The target is the 16S rRNA (guanine(966)-N(2))-methyltransferase RsmD from Acidaminococcus.

Target sequence: MRIITGRARGMKLLPPKDYAVRPTSDRVKEALFNIIKDRIAGAVVLDAFGGTGNLALEAWSRGAKKVVLFDKNRESLRLIRFNVEKAKAGADAIIRHTDAIKGIADAKGKGESYDLVFSDPPYDKGLNKALYEALCQHGILRDGGLLVLEHSLLEDPRDYVKEGTEIRTEKYGDTKISLIEWKSL

Starting minibinder sequence: MYELTKEEIEDLREIFPDMPEDLFQRSIKLYKKGTEIGVPEKDMYHHFSLFLAFLRVNGVSSKISDEDLEKLYDKEIKELIEEDKEDNQ

Folding the sequences together gives this model.
Amino acid sequence: MRIITGRARGMKLLPPKDYAVRPTSDRVKEALFNIIKDRIAGAVVLDAFGGTGNLALEAWSRGAKKVVLFDKNRESLRLIRFNVEKAKAGADAIIRHTDAIKGIADAKGKGESYDLVFSDPPYDKGLNKALYEALCQHGILRDGGLLVLEHSLLEDPRDYVKEGTEIRTEKYGDTKISLIEWKSL
Amino acid sequence: MYELTKEEIEDLREIFPDMPEDLFQRSIKLYKKGTEIGVPEKDMYHHFSLFLAFLRVNGVSSKISDEDLEKLYDKEIKELIEEDKEDNQ
Repeated sequence: MRIITGRARGMKLLPPKDYAVRPTSDRVKEALFNIIKDRIAGAVVLDAFGGTGNLALEAWSRGAKKVVLFDKNRESLRLIRFNVEKAKAGADAIIRHTDAIKGIADAKGKGESYDLVFSDPPYDKGLNKALYEALCQHGILRDGGLLVLEHSLLEDPRDYVKEGTEIRTEKYGDTKISLIEWKSL
Repeated sequence: MYELTKEEIEDLREIFPDMPEDLFQRSIKLYKKGTEIGVPEKDMYHHFSLFLAFLRVNGVSSKISDEDLEKLYDKEIKELIEEDKEDNQ
């Protein structure tokens, strides 16, 4: 697992232990970032389920202005802190020990706004749906922003996303990535 | 006896390229003690990699004595075992 492009290109991340959670492969990450390349430079990014920092640090490496990572697991925070330090992201990367839903509510209270939100939770536990609903409730994702959901073949974001929402879904083996164009109404 | 494979050592060198070689080799000698502390075999590599991350994030000097390095290893690995139990409940 490596940073593919940008300021930290080639950096090998400290990997997670948990093989029961399918990590985003370098191939899937490259495909995703090719699709979203025009959204990255200057963006304020939230990674709601930080993990190792894989997606957030790739975005930062490619020119995101600021990345904020949430994770509630102490092991994940150890991985994120090391990987952020190794990347030398400095003040551009903010790490918060929090549940994702609480973190979104707190971000609203701080007056924070984001251009891009990544959600890569454990599969099939309703966490993407809960995150989507929290974003609707708290309005921290800017109008015209992008929500990126990683999910299993068993999940269909159209089951919980507002009717008429523009969604693009890409399949990579047993993984789907859904890209949701954000409109505040 | 649990030992790091050559592949695992190469991977650790890529993850920790700035680790002083002396500190790295002395830390490797502590790896197998993880089983004595109670680390499951499947978790040995990962817990060790987190120990190395701890050394780098906290700027632990290569001048640390072998005795103090072993005490740090024991403390950090025990903490990781406790966290695994809490996080899996």

Every structure and binding effect described here is computed; none is measured.

Trial 1. Are the mutations E14W and V57E predicted to disrupt the binder's association with the target?

Result: Yes, predicted association is severely disrupted. In the starting design, binder E14 on helix 1 forms salt bridges with target R2 and K12, while binder V57 on helix 3 rests against target F82. The variant cannot be placed reliably. Removing an acid from a basic patch and putting one beside an aromatic ring could each be costly. The starting design remains the incumbent, the best so far and the basis for the next trial.

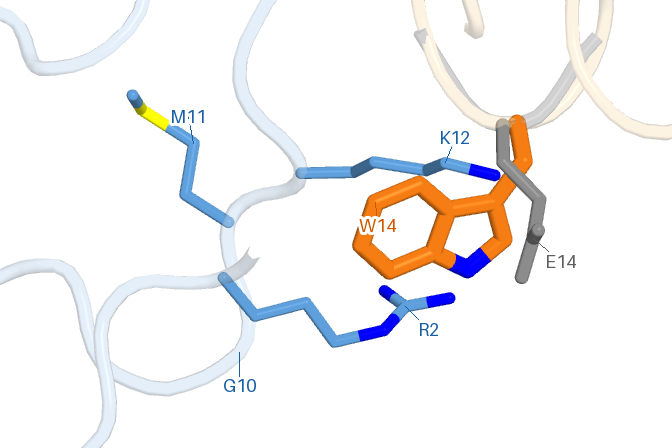
E14W overlaid on the starting pose near target R2 and K12, with the old side chain gray, the new one orange and target residues blue. The close-ups each come from a single predicted structure, whose polar contacts are dashed; the description keeps to bonds found in a majority of the models.

Trial 2. After F16S and E76F, is the binder expected to attach better than before?

Result: No, it is expected to attach far less well. Binder F16, in a loop, lies against target L14 and F82, and binder E76 on helix 4 pairs with target R78. No dependable arrangement emerges for the variant. Serine is probably too small and polar to cover that hydrophobic patch, and phenylalanine cannot replace a salt bridge.

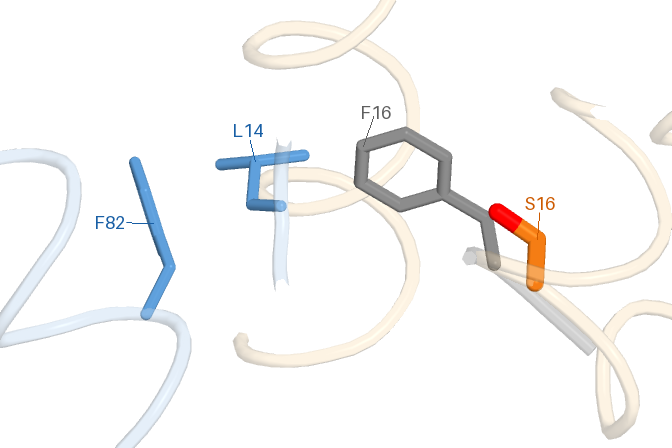
F16S beside target L14 and F82.

Trial 3. Is the variant with D43Q and E83Y a poorer predicted binder than the incumbent?

Result: Yes, a far poorer one in the prediction. Binder D43 on helix 3 forms a salt bridge with target K17, which neutral Q43 only grazes. On helix 4, binder Y83 lies along target R74 and R78 but lacks the ionic bond E83 makes with R78. New contacts from binder Y45 and S49 to target P15 do not rescue the variant, suggesting that one or both charge pairs matter.

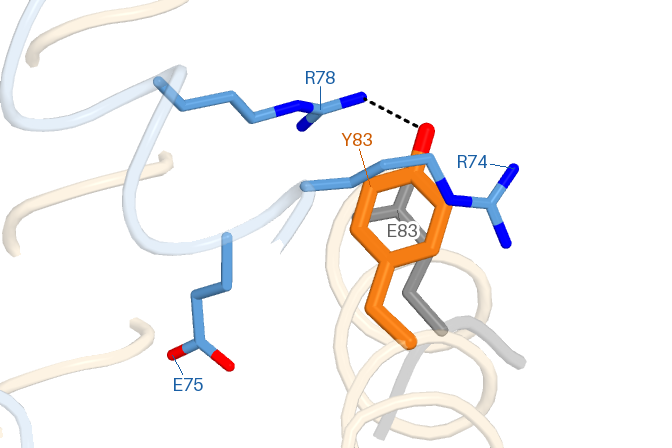
E83Y beside target R74, E75 and R78.

Trial 4. If I introduce E76A and E86S, does computed binding go down?

Result: Yes, computed binding drops steeply. These helix 4 glutamates pair with target R78 and R74, respectively. Binder A76 makes no lasting contact, S86 hardly reaches R74, and binder E79 also loses its bridge to R78. The target's arginines appear to favor long acidic partners over short neutral ones.

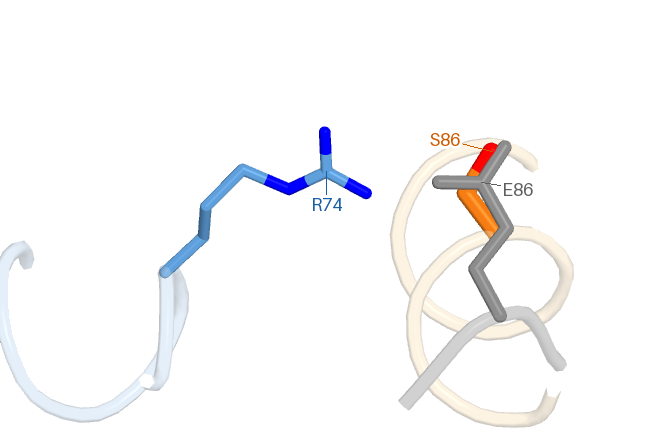
E86S beside target R74.

Trial 5. Do H46Y and E83K disrupt the modelled association?

Result: Yes, modelled association is badly disrupted. On helix 3, binder Y46 keeps the histidine's contacts with target P16 and K17 and its hydrogen bond to target E75. Binder K83, however, puts a positive charge beside target R78 in place of a salt bridge, and binder E79 and L80 both lose hold of that arginine. Repulsion is a likely cause, though neither mutation is tested alone.

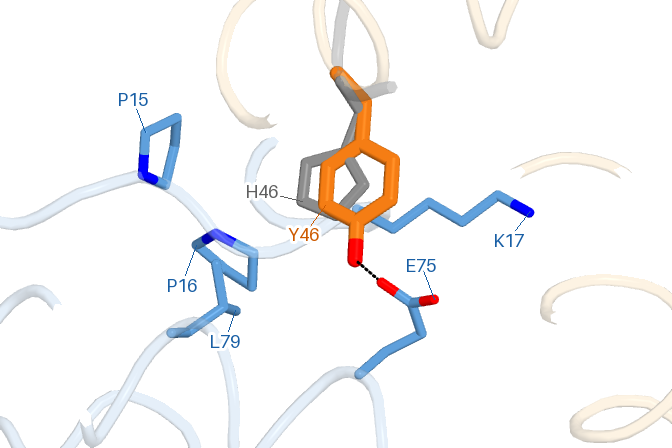
H46Y among target P16, K17, E75 and L79.

Trial 6. With V57F and E86H, is the binder predicted to attach better?

Result: No, it is predicted to attach less well. Binder F57 meets target E85 instead of F82, perhaps because the ring is too bulky for the valine's place. Binder H86 only brushes target R74, giving up the glutamate's salt bridge. Either loss could outweigh gains such as a hydrogen bond from binder H46 to the backbone of target P15.

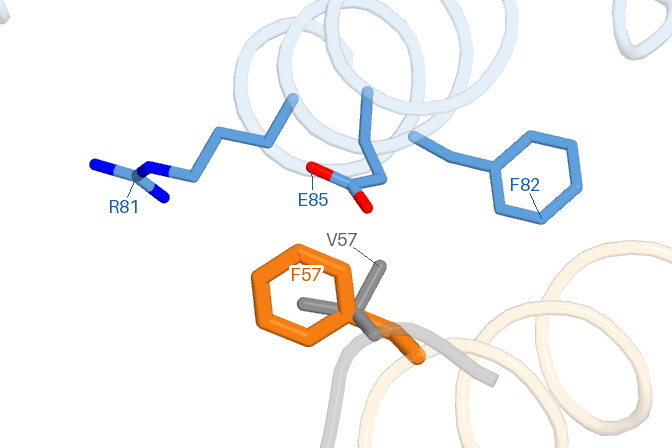
V57F beside target R81, F82 and E85.

Trial 7. Is the variant with H46W and E86Q computed to be a poorer binder than the incumbent?

Result: Yes, it is computed to be poorer. Binder W46 retains contact with target P16 and K17, still hydrogen-bonds to target E75, and reaches target L79. Meanwhile binder Q86 lacks the charge to pair with target R74, and binder F16 parts from target L14. The larger ring seems to offer too little to offset those losses.

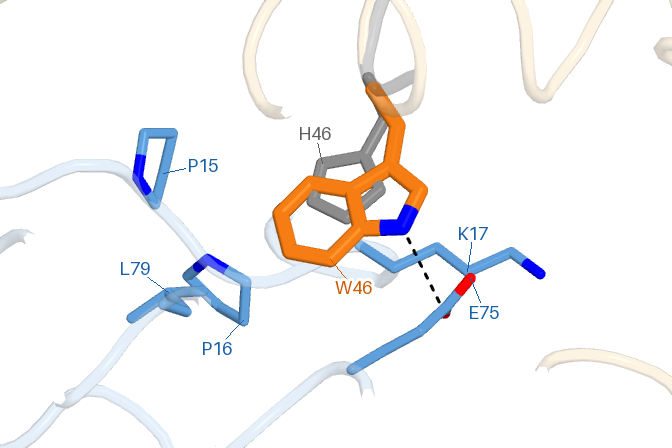
H46W among target P16, K17, E75 and L79.

Trial 8. If I introduce I15Y and V57I, does predicted binding go down?

Result: No, predicted binding goes up. On helix 1, binder I15 touches target K12, L14 and F82; Y15 gives up F82 but spreads along K12, L13, L14 and P15. Binder I57 keeps the valine's contact with target F82 and extends to target E85. Both larger side chains plausibly cover more surface, though their contributions cannot be separated here. Both mutations enter the new incumbent.

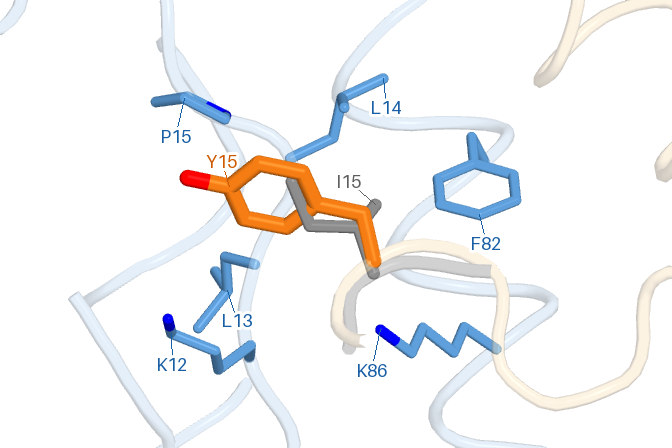
I15Y with target K12 through P15, F82 and K86.

Trial 9. Are P17V and L50F expected to disrupt association with the target?

Result: Yes, severe disruption is expected. Binder P17, in a loop, leans on target K86, and binder L50 on helix 3 fits against target R78 and L79. The variant's placement is too uncertain to assign contacts. Losing proline may loosen the loop, while a rigid phenyl ring may crowd the leucine's site.

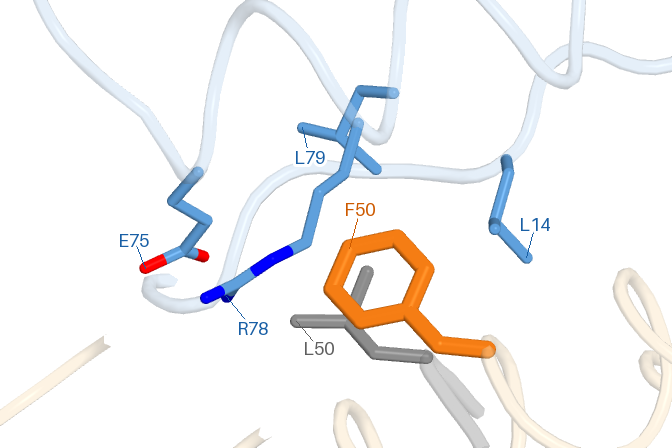
L50F with target L14, E75, R78 and L79.

Trial 10. After E79L and L80K, does the modelled binder attach better than before?

Result: No, its modelled attachment is about as before. On helix 4, binder position 79 only skims target R78 as either glutamate or leucine. Binder K80 preserves the leucine's contact with R78 and adds a salt bridge to target E75. The contacts do not explain why that brings no net gain. The incumbent stays.

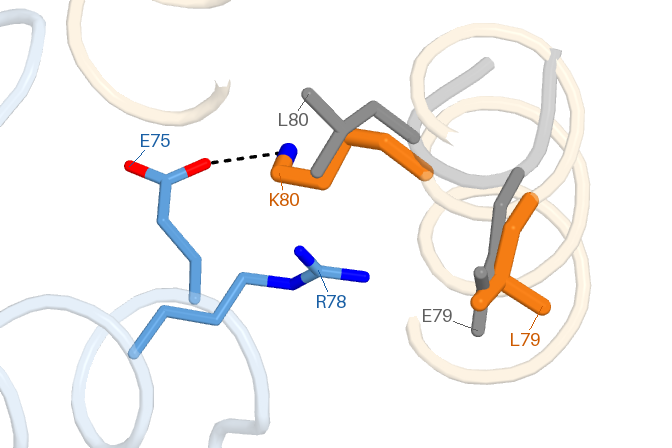
L80K and E79L beside target E75 and R78.

Trial 11. Is the variant with R56M and D84N a poorer predicted binder than the incumbent?

Result: No, it is a better predicted binder. Binder R56 on helix 3 touches target F82 but sits near positive target K88; M56 keeps the contact without the charge. Likewise, binder D84 on helix 4 lies near negative target E75, which neutral N84 merely brushes. Relief of repulsion at one or both sites is the likely benefit. Both mutations are carried forward.

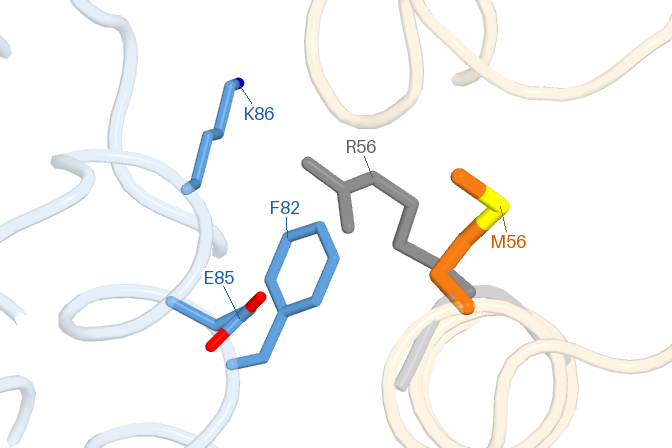
R56M beside target F82, E85 and K86.

Trial 12. If I introduce Y15E and E83W, does modelled binding go down?

Result: Yes, modelled binding drops. Binder E15 still touches target K12, L14 and P15, but loses L13 and forms no salt bridge with K12. Binder W83 covers target R74, E75 and R78 at the price of the glutamate's bridge to R78. Reduced coverage at the first site, lost charge pairing at the second, or both may be responsible.

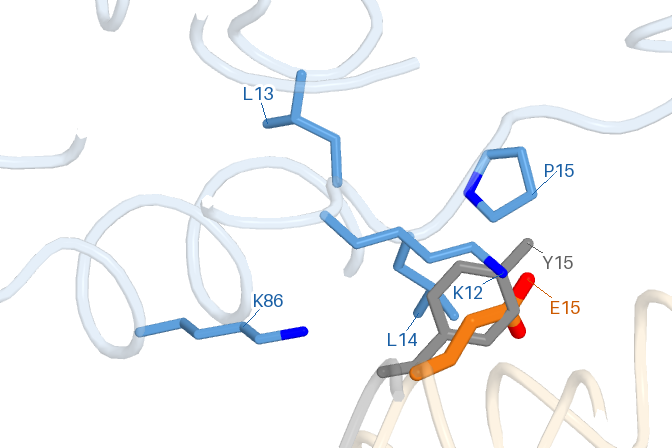
Y15E with target K12 through P15 and K86.

Trial 13. Do Y15I and D87E disrupt the computed association?

Result: Yes, computed association is disrupted. Restoring binder I15 regains target F82 but surrenders L13 and P15. On helix 4, binder E87 keeps the aspartate's hydrogen bond to the backbone of target R74 and adds one to target N73, yet loses the salt bridge to R74. Binder E76 also stops pairing with target R78. Either mutation could account for the decline.

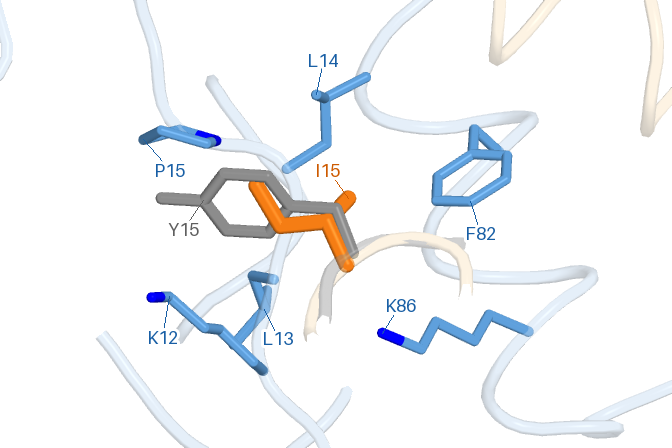
Y15I with target K12 through P15, F82 and K86.

Trial 14. With L50D and E86F, is the binder expected to attach better?

Result: No, it is expected to attach much less well. In the incumbent, binder L50 nestles among target E75, R78 and L79, and binder E86 pairs with target R74. The variant finds no convincing position. Aspartate would probably bury a charge near the acidic E75, while phenylalanine removes the arginine's charged partner at position 86.

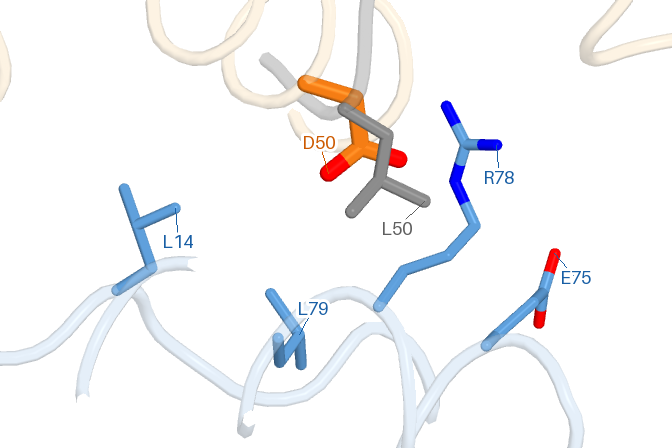
L50D with target L14, E75, R78 and L79.

Trial 15. Is the variant with Y15L and L50N modelled as a poorer binder than the incumbent?

Result: Yes, it is modelled as far poorer. Binder Y15 normally spans target K12 through P15, and binder L50 contacts target E75, R78 and L79; their replacements cannot be located with confidence. Leucine may cover less than tyrosine, and polar asparagine may suit position 50 poorly despite being about leucine's size.

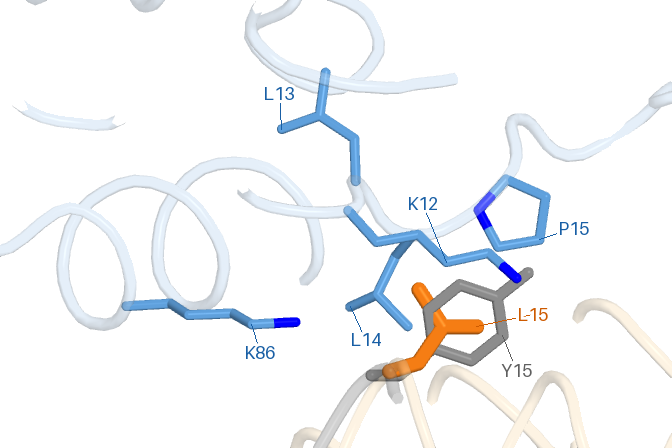
Y15L with target K12 through P15 and K86.

Trial 16. If I introduce E8Q and K85E, does predicted binding go down?

Result: No, predicted binding goes up. Neither binder position 8 on helix 1 nor binder position 85 on helix 4 touches the target consistently, before or after, so contacts do not explain the gain. Longer-range electrostatics or an effect on the binder's own helices are possibilities. Both mutations join the incumbent.

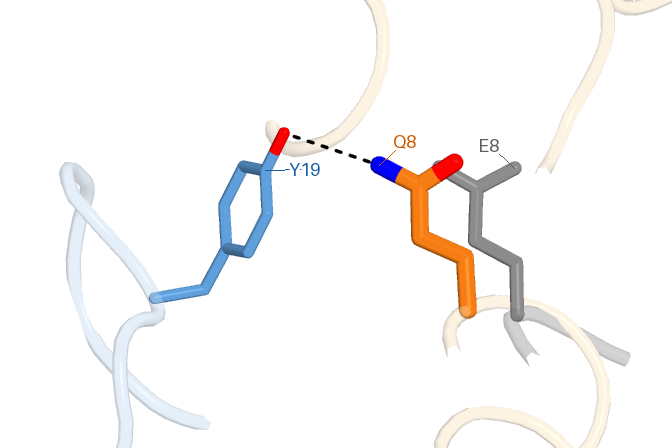
E8Q shown with target Y19.

Trial 17. Are Y15I and D18E predicted to disrupt association with the target?

Result: Yes, predicted association is disrupted. Binder I15 again exchanges target L13 and P15 for F82, while binder P17 loses target K86 and binder M56 loses target F82. Binder loop position 18 has no persistent contact with either acid in place. Losing the tyrosine is therefore the likelier cause, although D18E cannot be excluded. The incumbent stands.

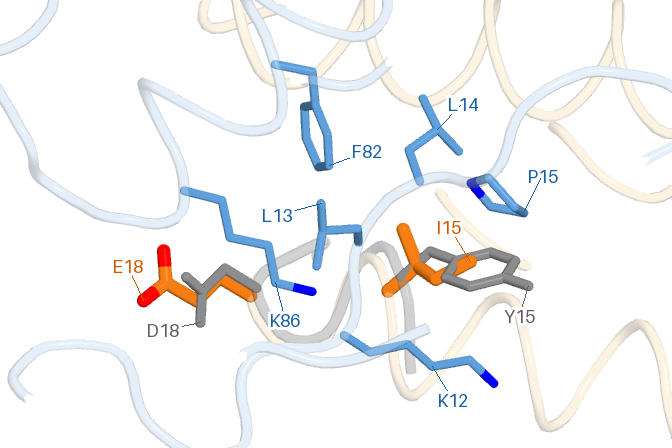
Y15I and D18E with target K12 through P15, F82 and K86.

The best design overall carries E8Q, I15Y, R56M, V57I, D84N and K85E. It is predicted to bind far better than the starting design, and its interface is modelled with confidence.

Final sequence: MYELTKEQIEDLREYFPDMPEDLFQRSIKLYKKGTEIGVPEKDMYHHFSLFLAFLMINGVSSKISDEDLEKLYDKEIKELIEENEEDNQ

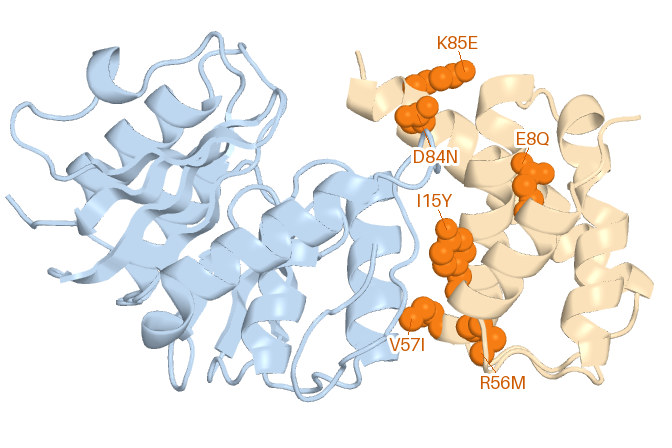
The final complex, with the target pale blue, the binder pale orange and side chains that differ from the start as orange spheres.

Against this target, the predictions favor a hydrophobic center flanked by complementary charges. Because the mutations come in pairs, each positional preference is an inference. In the center, the favored binder has tyrosine at 15 along target K12 through P15, phenylalanine at 16 against target L14 and F82, and leucine at 50 against target E75 and L79. Nonpolar binder A53, M56 and I57 gather around target F82. Binder H46 touches target P16 and K17 and hydrogen-bonds to target E75, and neither variant with a larger ring there improves on it.

Around that center, the predictions favor acids facing the target's basic residues: binder D11 and E14 toward the target R2 and K12 patch, binder D43 toward target K17, binder E76 and E83 toward target R78, and binder E86 and D87 toward target R74. Neutral side chains appear preferable at binder 56 and 84, where the original charges face their own kind. The predictions argue against stripping away salt bridges, placing lysine at binder 83, replacing the aromatic rings at 15 and 16, or putting polar or bulky aromatic side chains at 50 and 57.